The target is a response regulator from Devosiaceae, possibly a single domain of it.

Target sequence: MTKPNIFEGRRILVIEDDYWIMMDMINELQERGAEIVGPFPTVQKAVEMLEEGPDPDGAILDINVQGLRSYAVADVLKEKKIPFLFATGYDKSEVPAAYEDVPVFQKPVTATQIASVLIGG

Starting nanobody, numbered sequentially along the chain: QVQLQESGGGLVQPGGSLRLSCAASGDVFRISMVGWYRQSPGKQRELVATIMRDGETFHVYSVKGRFTISRENAKNAWYLQMNSLKPEDTGVYYCHAYIGKRGESWGQGTQVTVSS

Co-folded model of the target and the binder:
């Protein structure tokens, strides 16, 4: 009767400073059952939430947020063993070796790409 | 444990206003983020607005400029001021809180109906 919601029961952290891209991501995720942690337009607020609030089940990080690299968030997610991906509009050649194992997708990022990383599916 | 109770819903004409309240009780100091969600008939529950402990807010596009989430620290209460209401705002509005690392709480919901 009801087809599976691929993100049902999942808390997904979204970090994106472009309001319209952020809204597209939120809509895509919610239509498939996800609960949104955030969204956050700054690295600082995302780190603060990860320290004080819930651990998400996965995260989508814009690689550049308001001119800053989101690597501080990535470091926290790695420490907590939370799966995540980078979204970018830039050349992916600038990702440091420390994050070479992290998937990088060019925006717009699709629900299929997100699920492949965060759900393994 | 944190318990949330919404109030302030009702029937209102298009263009009207309502103020929803969410009162928290229990271990309220563990709340890290509060959000308002709404569910229209036949649709998934959707985010409307959030507010962090430090007062930083986010509003989805469909309500930005019309709705305002806020907090009253002294009362452990959160509000959603809804102005310029439209029929598409009709639905059940839920208060939601993240509690510590693994907890969350939802209110029972309050009906908002925008109709002439």
């Amino acid at each position: 009767m009801t087809k599976p919601n691929i993100f049902e029961g999942r808390r997904i952290l979204v970090i994106e400073d472009d309001y319209w891209i952020m809204m597209d991501m939120i809509n895509e995720l919610q239509e498939r059952g996800a609960e949104i942690v955030g969204p956050f337009p700054t690295v600082q607020k995302a780190v603060e939430m990860l320290e004080e609030g819930p651990d998400p089940d996965g995260a989508i990080l814009d690689i550049n947020v308001q001119g800053l690299r989101s690597y501080a968030v990535a470091d926290v997610l790695k420490e907590k063993k939370i799966p995540f991906l980078f979204a970018t509009g830039y050349d992916k050649s600038e990702v440091p070796a420390a994050y070479e194992d992290v998937p990088v997708f060019q925006k717009p990022v699709t629900a299929t790409q997100i699920a492949s990383v965060l759900i393994g599916g | 444990q944190v318990q949330l109770q919404e109030s302030g819903g009702g029937l209102v004409q298009p263009g009207g206003s309502l103020r929803l309240s969410c009162a928290a009780s229990g271990d309220v100091f563990r709340i890290s983020m509060v959000g308002w969600y709404r569910q229209s008939p036949g649709k998934q529950r959707e985010l409307v607005a959030t507010i962090m402990r430090d007062g930083e807010t986010f509003h989805v596009y469909s309500v930005k400029g019309r709705f305002t989430i806020s907090r009253e620290n002294a009362k452990n209460a959160w509000y959603l001021q809804m102005n310029s209401l439209k029929p598409e705002d009709t639905g059940v509005y839920y208060c939601h809180a993240y509690i510590g690392k693994r907890g969350e709480s939802w209110g029972q919901g309050t009906q908002v109906t925008v109709s002439s």

Every structure and outcome described here is computed rather than measured.

## Mutant 1: Thr50

The first swap is valine in place of the binder's Thr50, a CDR2 residue that only grazes target Gly38. It is predicted to be harmful. No reliable pose emerges, and so faint a contact offers little explanation.

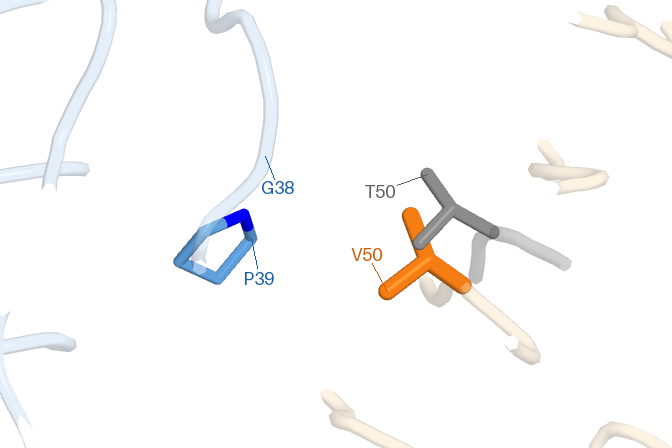
Valine (orange) in place of Thr50 (gray), with target Gly38 and Pro39 in blue. Only one of the repeated predictions is pictured each time, with dashes for its possible hydrogen bonds; the text goes by what most predictions agree on, which may be fewer bonds.

## Mutant 2: Lys101

Leucine goes in place of CDR3's Lys101, which hydrogen-bonds to the target backbone at Leu50, Glu51, Gly53 and Asp55. The mutant scores below the parent sequence and cannot be placed confidently. Leucine's side chain donates no hydrogen bonds, which probably matters at this helix end.

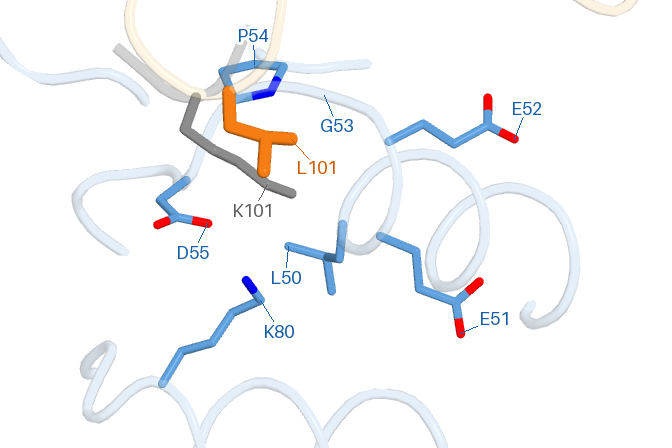
Leucine in place of Lys101, overlaid on the parent pose near target Leu50 through Asp55.

## Mutant 3: Phe58

Next is tyrosine in place of Phe58, whose CDR2 ring nestles among target Tyr19, Met22, Ile26 and Pro39. This is a poorer predicted binder, with an uncertain pose. Burying a hydroxyl in that greasy patch may be costly.

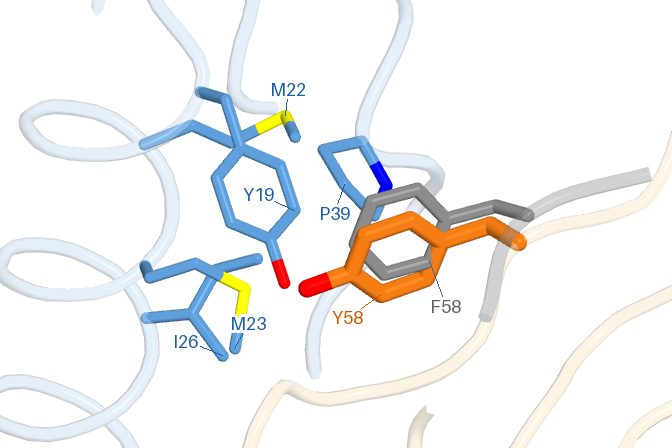
Tyrosine in place of Phe58, among target Tyr19, Met22, Met23, Ile26 and Pro39.

## Mutant 4: Tyr98

Lysine stands in place of CDR3's Tyr98, which lies against target Arg11, Glu35 and Pro54 and hydrogen-bonds to that glutamate. The swap is computed to be unfavorable. No trustworthy complex results; presumably a flexible cation cannot reproduce the ring's packing.

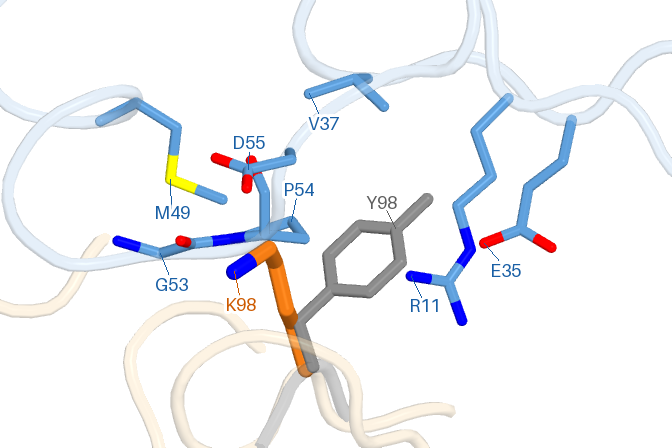
Lysine in place of Tyr98, overlaid on the parent pose near target Arg11, Glu35 and Pro54.

## Mutant 5: Tyr98

Histidine in place of Tyr98 presents a smaller ring to the same target residues. It scores below the parent sequence, with its placement unresolved. Aromatic character alone seems insufficient.

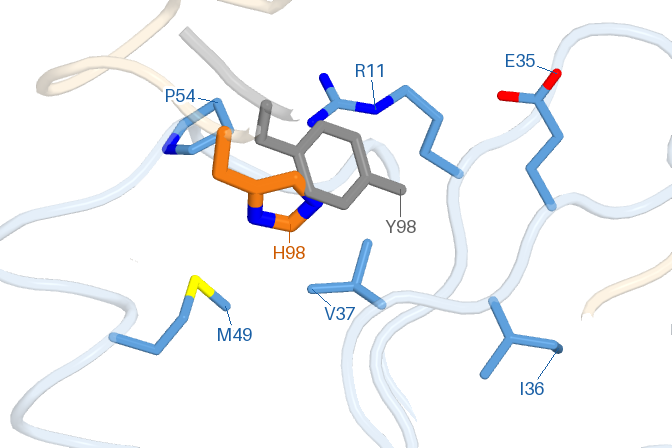
Histidine in place of Tyr98, beside target Arg11, Glu35 and Pro54.

## Mutant 6: Asp54

Here tyrosine is in place of CDR2's Asp54, which forms a salt bridge with target Lys45 but sits near target Glu48. The swap is predicted to be harmful and leaves the pose uncertain. Losing the bridge likely outweighs any relief from repulsion.

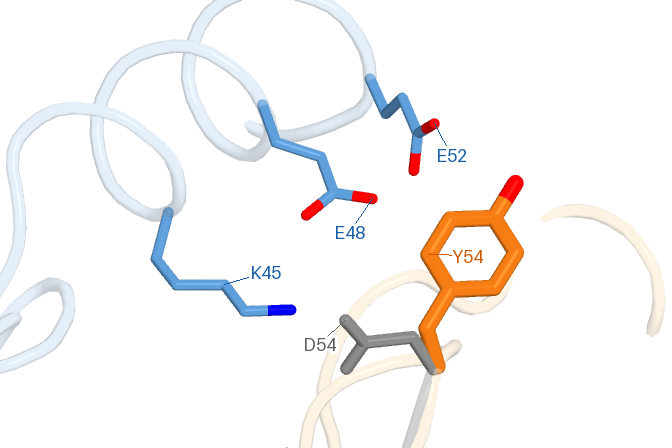
Tyrosine in place of Asp54, overlaid on the parent pose near target Lys45 and Glu48.

## Mutant 7: Tyr98

Isoleucine in place of Tyr98 puts a branched aliphatic group where the ring meets target Arg11, Glu35 and Pro54. The result is a poorer predicted binder with no dependable pose, suggesting that hydrophobicity cannot substitute for tyrosine's shape.

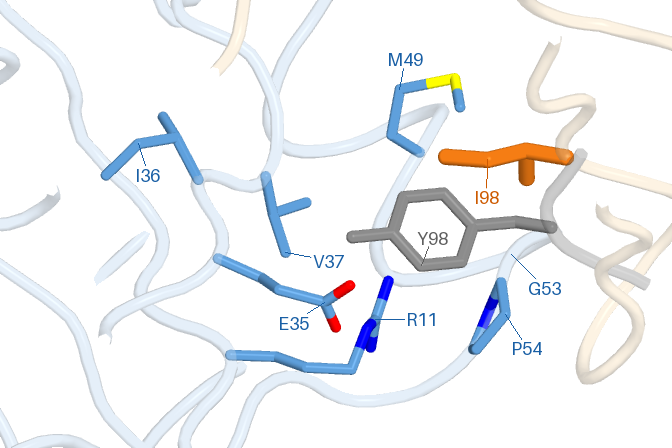
Isoleucine in place of Tyr98, beside target Arg11, Glu35 and Pro54.

## Mutant 8: Lys101

Tyrosine goes in place of Lys101, the binder's link to the target backbone around Leu50 to Asp55. This is computed to be unfavorable, and the docking is unclear. Like leucine, tyrosine probably cannot mimic an ammonium group reaching into backbone carbonyls.

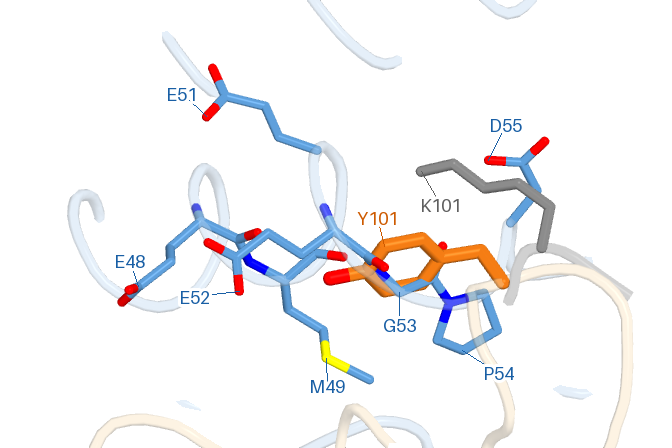
Tyrosine in place of Lys101, overlaid on the parent pose near target Glu51 through Asp55.

## Mutant 9: Met52

Phenylalanine stands in place of CDR2's Met52, which rests on target Phe40 and Lys45. The mutant scores far above the starting design and becomes the parent sequence.

The ring keeps those partners and adds target Pro41, so a broad, rigid side chain probably fills this surface better. Elsewhere, binder Gln44, Tyr61 and Tyr98 gain packing on target Gly33, Met23 and Met49, respectively. Binder Asp54 is no longer close to target Glu48, while binder Met33 leaves target Met49 and binder His96 loses its hydrogen bond to target Glu35. The whole interface appears to resettle.

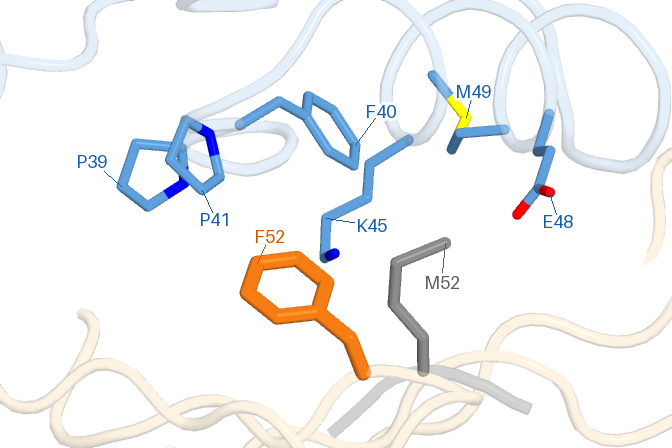
Phenylalanine in place of Met52, beside target Phe40, Pro41 and Lys45.

## Mutant 10: Met33

Tyrosine goes in place of Met33, a CDR1 residue leaning on target Phe40. It makes a much poorer predicted binder. The tyrosine hydrogen-bonds to the target's Gly38 backbone and touches its Met49, but abandons its Phe40. Binder Phe52 and Gln44 also lose target Pro41 and Gly33, suggesting that the bulkier ring disturbs the newly gained fit.

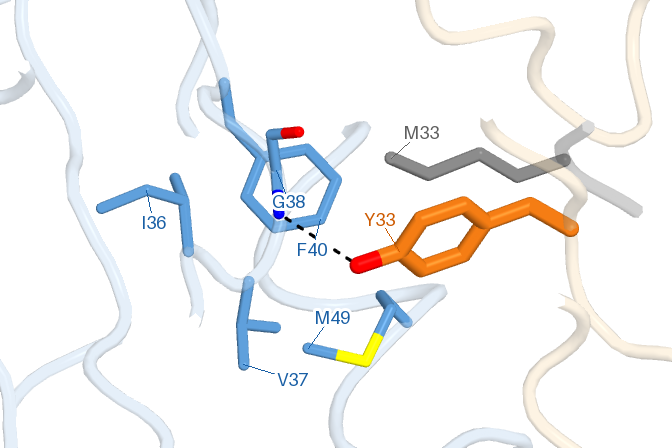
Tyrosine in place of Met33, beside target Gly38, Phe40 and Met49.

## Mutant 11: Asp54

Tyrosine in place of Asp54 returns, now in the Phe52 parent sequence, where the aspartate still pairs with target Lys45. The swap is predicted to be very harmful. No convincing pose forms, again pointing to the salt bridge.

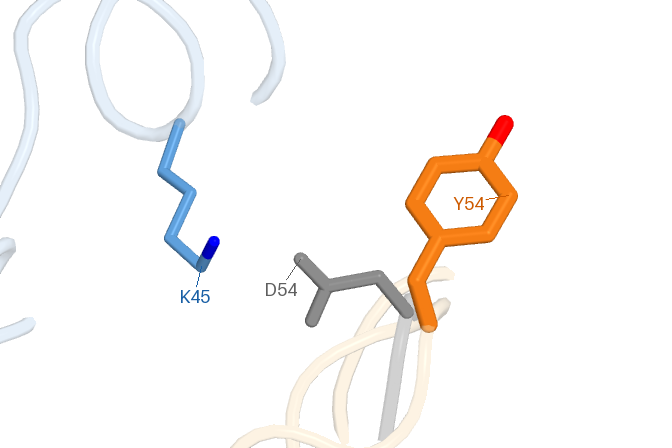
Tyrosine in place of Asp54, overlaid on the parent pose near target Lys45.

## Mutant 12: Ser32

Aspartate is put in place of CDR1's Ser32, which just brushes target Glu52. The mutant scores below the parent sequence. The new carboxylate lies near target Glu48, and binder Arg53 and Glu56 lose their salt bridges to target Glu52 and Lys45. Repulsion plausibly displaces this edge, despite some added framework packing.

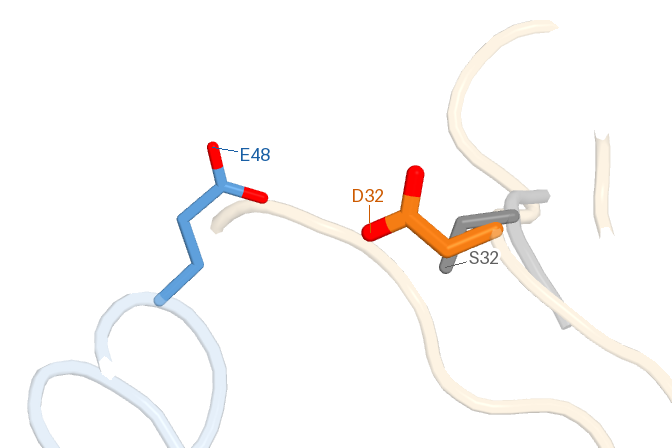
Aspartate in place of Ser32 near target Glu48, with the parent overlaid on the new pose.

## Mutant 13: Gly103

Alanine goes in place of CDR3's Gly103, which skims target Glu52 and Pro54. The swap is predicted to be helpful and is carried forward. Alanine makes only glancing contact with those residues and target Gly53, so packing hardly explains the gain. It may instead stiffen the loop.

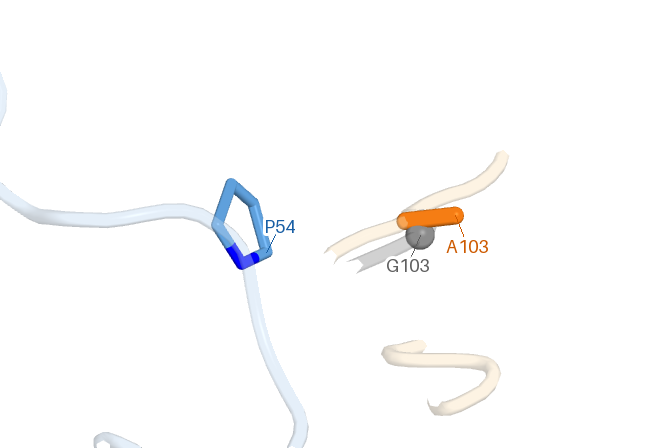
Alanine in place of Gly103, beside target Pro54.

## Mutant 14: Tyr98

Leucine stands in place of Tyr98, which by now sits on target Met49 and Pro54. This is computed to be strongly unfavorable. Leucine retains those partners, and binder Thr50 even gains a hydrogen bond to the target's Gly38 backbone, so the contacts leave the drop unexplained.

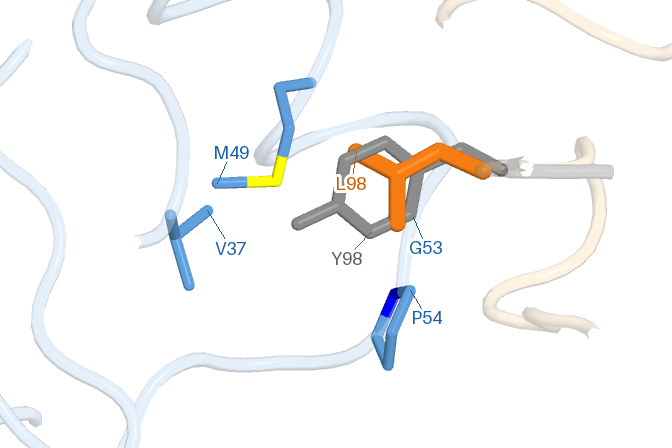
Leucine in place of Tyr98, beside target Met49 and Pro54.

## Mutant 15: Arg102

Next comes glutamate in place of CDR3's Arg102. The arginine bonds backbone to backbone with target Glu52, lies on target Gly53 and forms a salt bridge with target Asp55, though target Lys80 is nearby. The mutant is a poorer predicted binder. Glutamate holds no lasting contact, and although binder Lys101 picks up hydrogen bonds to the target backbone, binder Met33 and Glu104 lose packing. Arginine seems to anchor this loop.

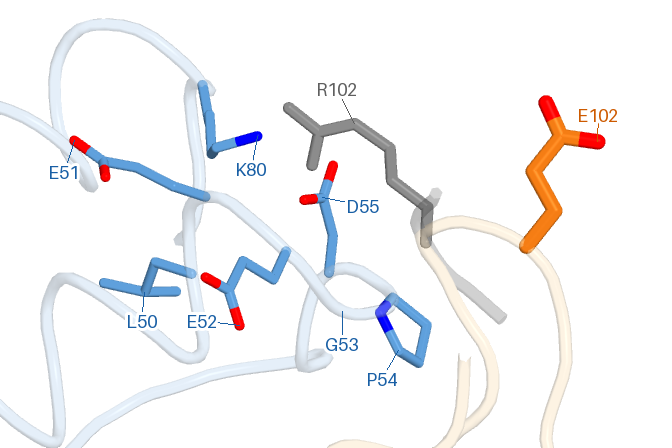
Glutamate in place of Arg102, near target Glu52, Gly53, Asp55 and Lys80.

## Mutant 16: Glu104

Tryptophan goes in place of CDR3's Glu104, which pairs with the target's Arg11, touches its Pro54 and sits near its Glu35. The swap is predicted to be harmless, scoring about level with the parent sequence, and is not kept. The indole lies against target Arg11 and Pro54, perhaps trading the salt bridge for packing of similar worth.

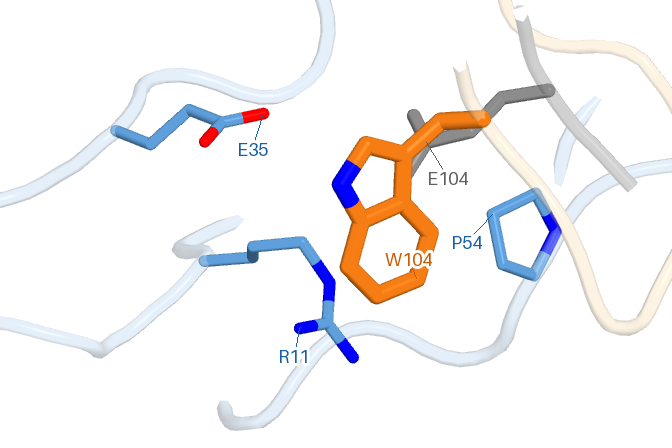
Tryptophan in place of Glu104, beside target Arg11, Glu35 and Pro54.

## Mutant 17: Tyr98

Tryptophan in place of Tyr98 enlarges the ring over target Met49 and Pro54. The mutant scores below the parent sequence. The indole additionally reaches target Arg11 and Val37, and binder Thr50 bonds to the target's Gly38 backbone, as it does with leucine. Both swaps may subtly shift the binder, with fit mattering more than added contact.

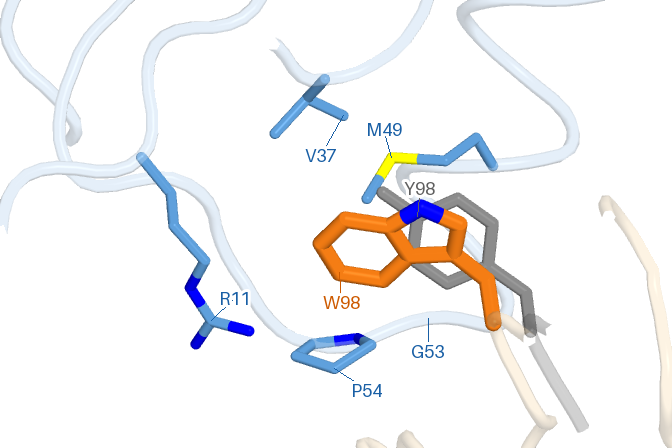
Tryptophan in place of Tyr98, among target Arg11, Val37, Met49 and Pro54.

## Mutant 18: Arg102

Isoleucine is put in place of Arg102, the partner of target Glu52, Gly53 and Asp55. The swap is computed to be highly unfavorable. Like glutamate, isoleucine finds no stable contact, and binder Met33 and Glu104 lose packing on target Gly38 and Pro54. Since a neutral residue also suffers, the likely cause is the missing arginine anchor more than charge repulsion.

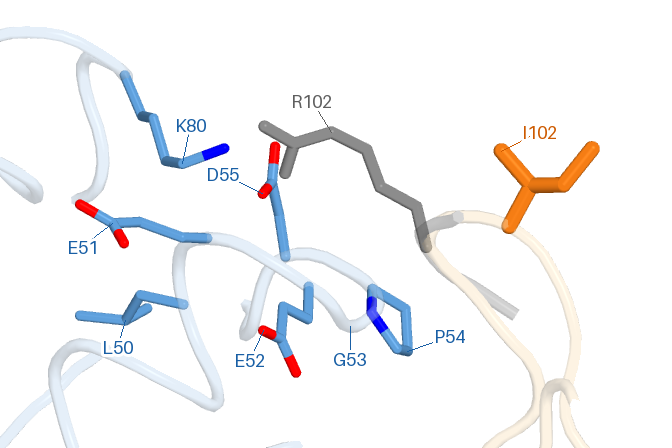
Isoleucine in place of Arg102, near target Glu52, Gly53 and Asp55.

## Mutant 19: Ser32

Isoleucine goes in place of CDR1's Ser32, still in light contact with target Glu52. This is a better predicted binder, and the swap is kept. Isoleucine settles against target Met49 and Glu52, probably covering nonpolar surface without the charge that aspartate brings. Binder Arg102 gains hydrogen bonds to the target backbone at Glu51 and Gly53, while binder Tyr37 and Glu104 let go of target Ile36 and Pro54.

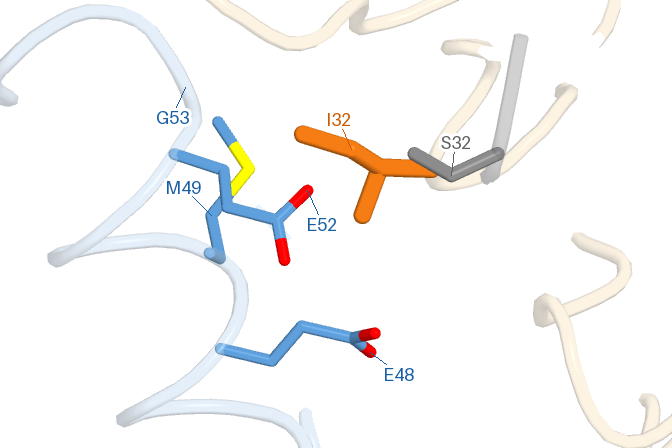
Isoleucine in place of Ser32, beside target Met49 and Glu52.

## What the target wants

The best design carries phenylalanine in place of Met52, alanine in place of Gly103 and isoleucine in place of Ser32, and is a far better predicted binder than the start, with a confidently modelled interface.

Final sequence: QVQLQESGGGLVQPGGSLRLSCAASGDVFRIIMVGWYRQSPGKQRELVATIFRDGETFHVYSVKGRFTISRENAKNAWYLQMNSLKPEDTGVYYCHAYIGKRAESWGQGTQVTVSS

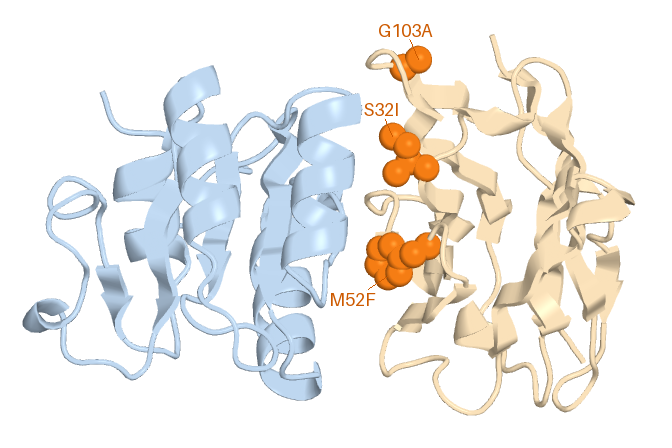
The final complex, with the target pale blue, the binder pale orange and the changed side chains as orange spheres.

The predictions favor well-fitted nonpolar side chains: binder Phe52 over target Phe40 and Pro41, binder Ile32 against target Met49, and binder Phe58 on the target helix bearing Tyr19, Met22 and Ile26, alongside binder Tyr61. At binder position 98, tyrosine outscores every replacement tried.

Around this packing, they favor an acid at binder position 54 for target Lys45, and long, basic side chains at binder positions 101 and 102 for the target's Leu50 to Asp55 stretch. In the binder, alanine is preferred to glycine at 103, while 104 accepts either glutamate or tryptophan.

The predictions argue against a hydroxyl on the binder's Phe58, tyrosine at its position 33, valine at 50, and an acid at 32, where the target is already acidic.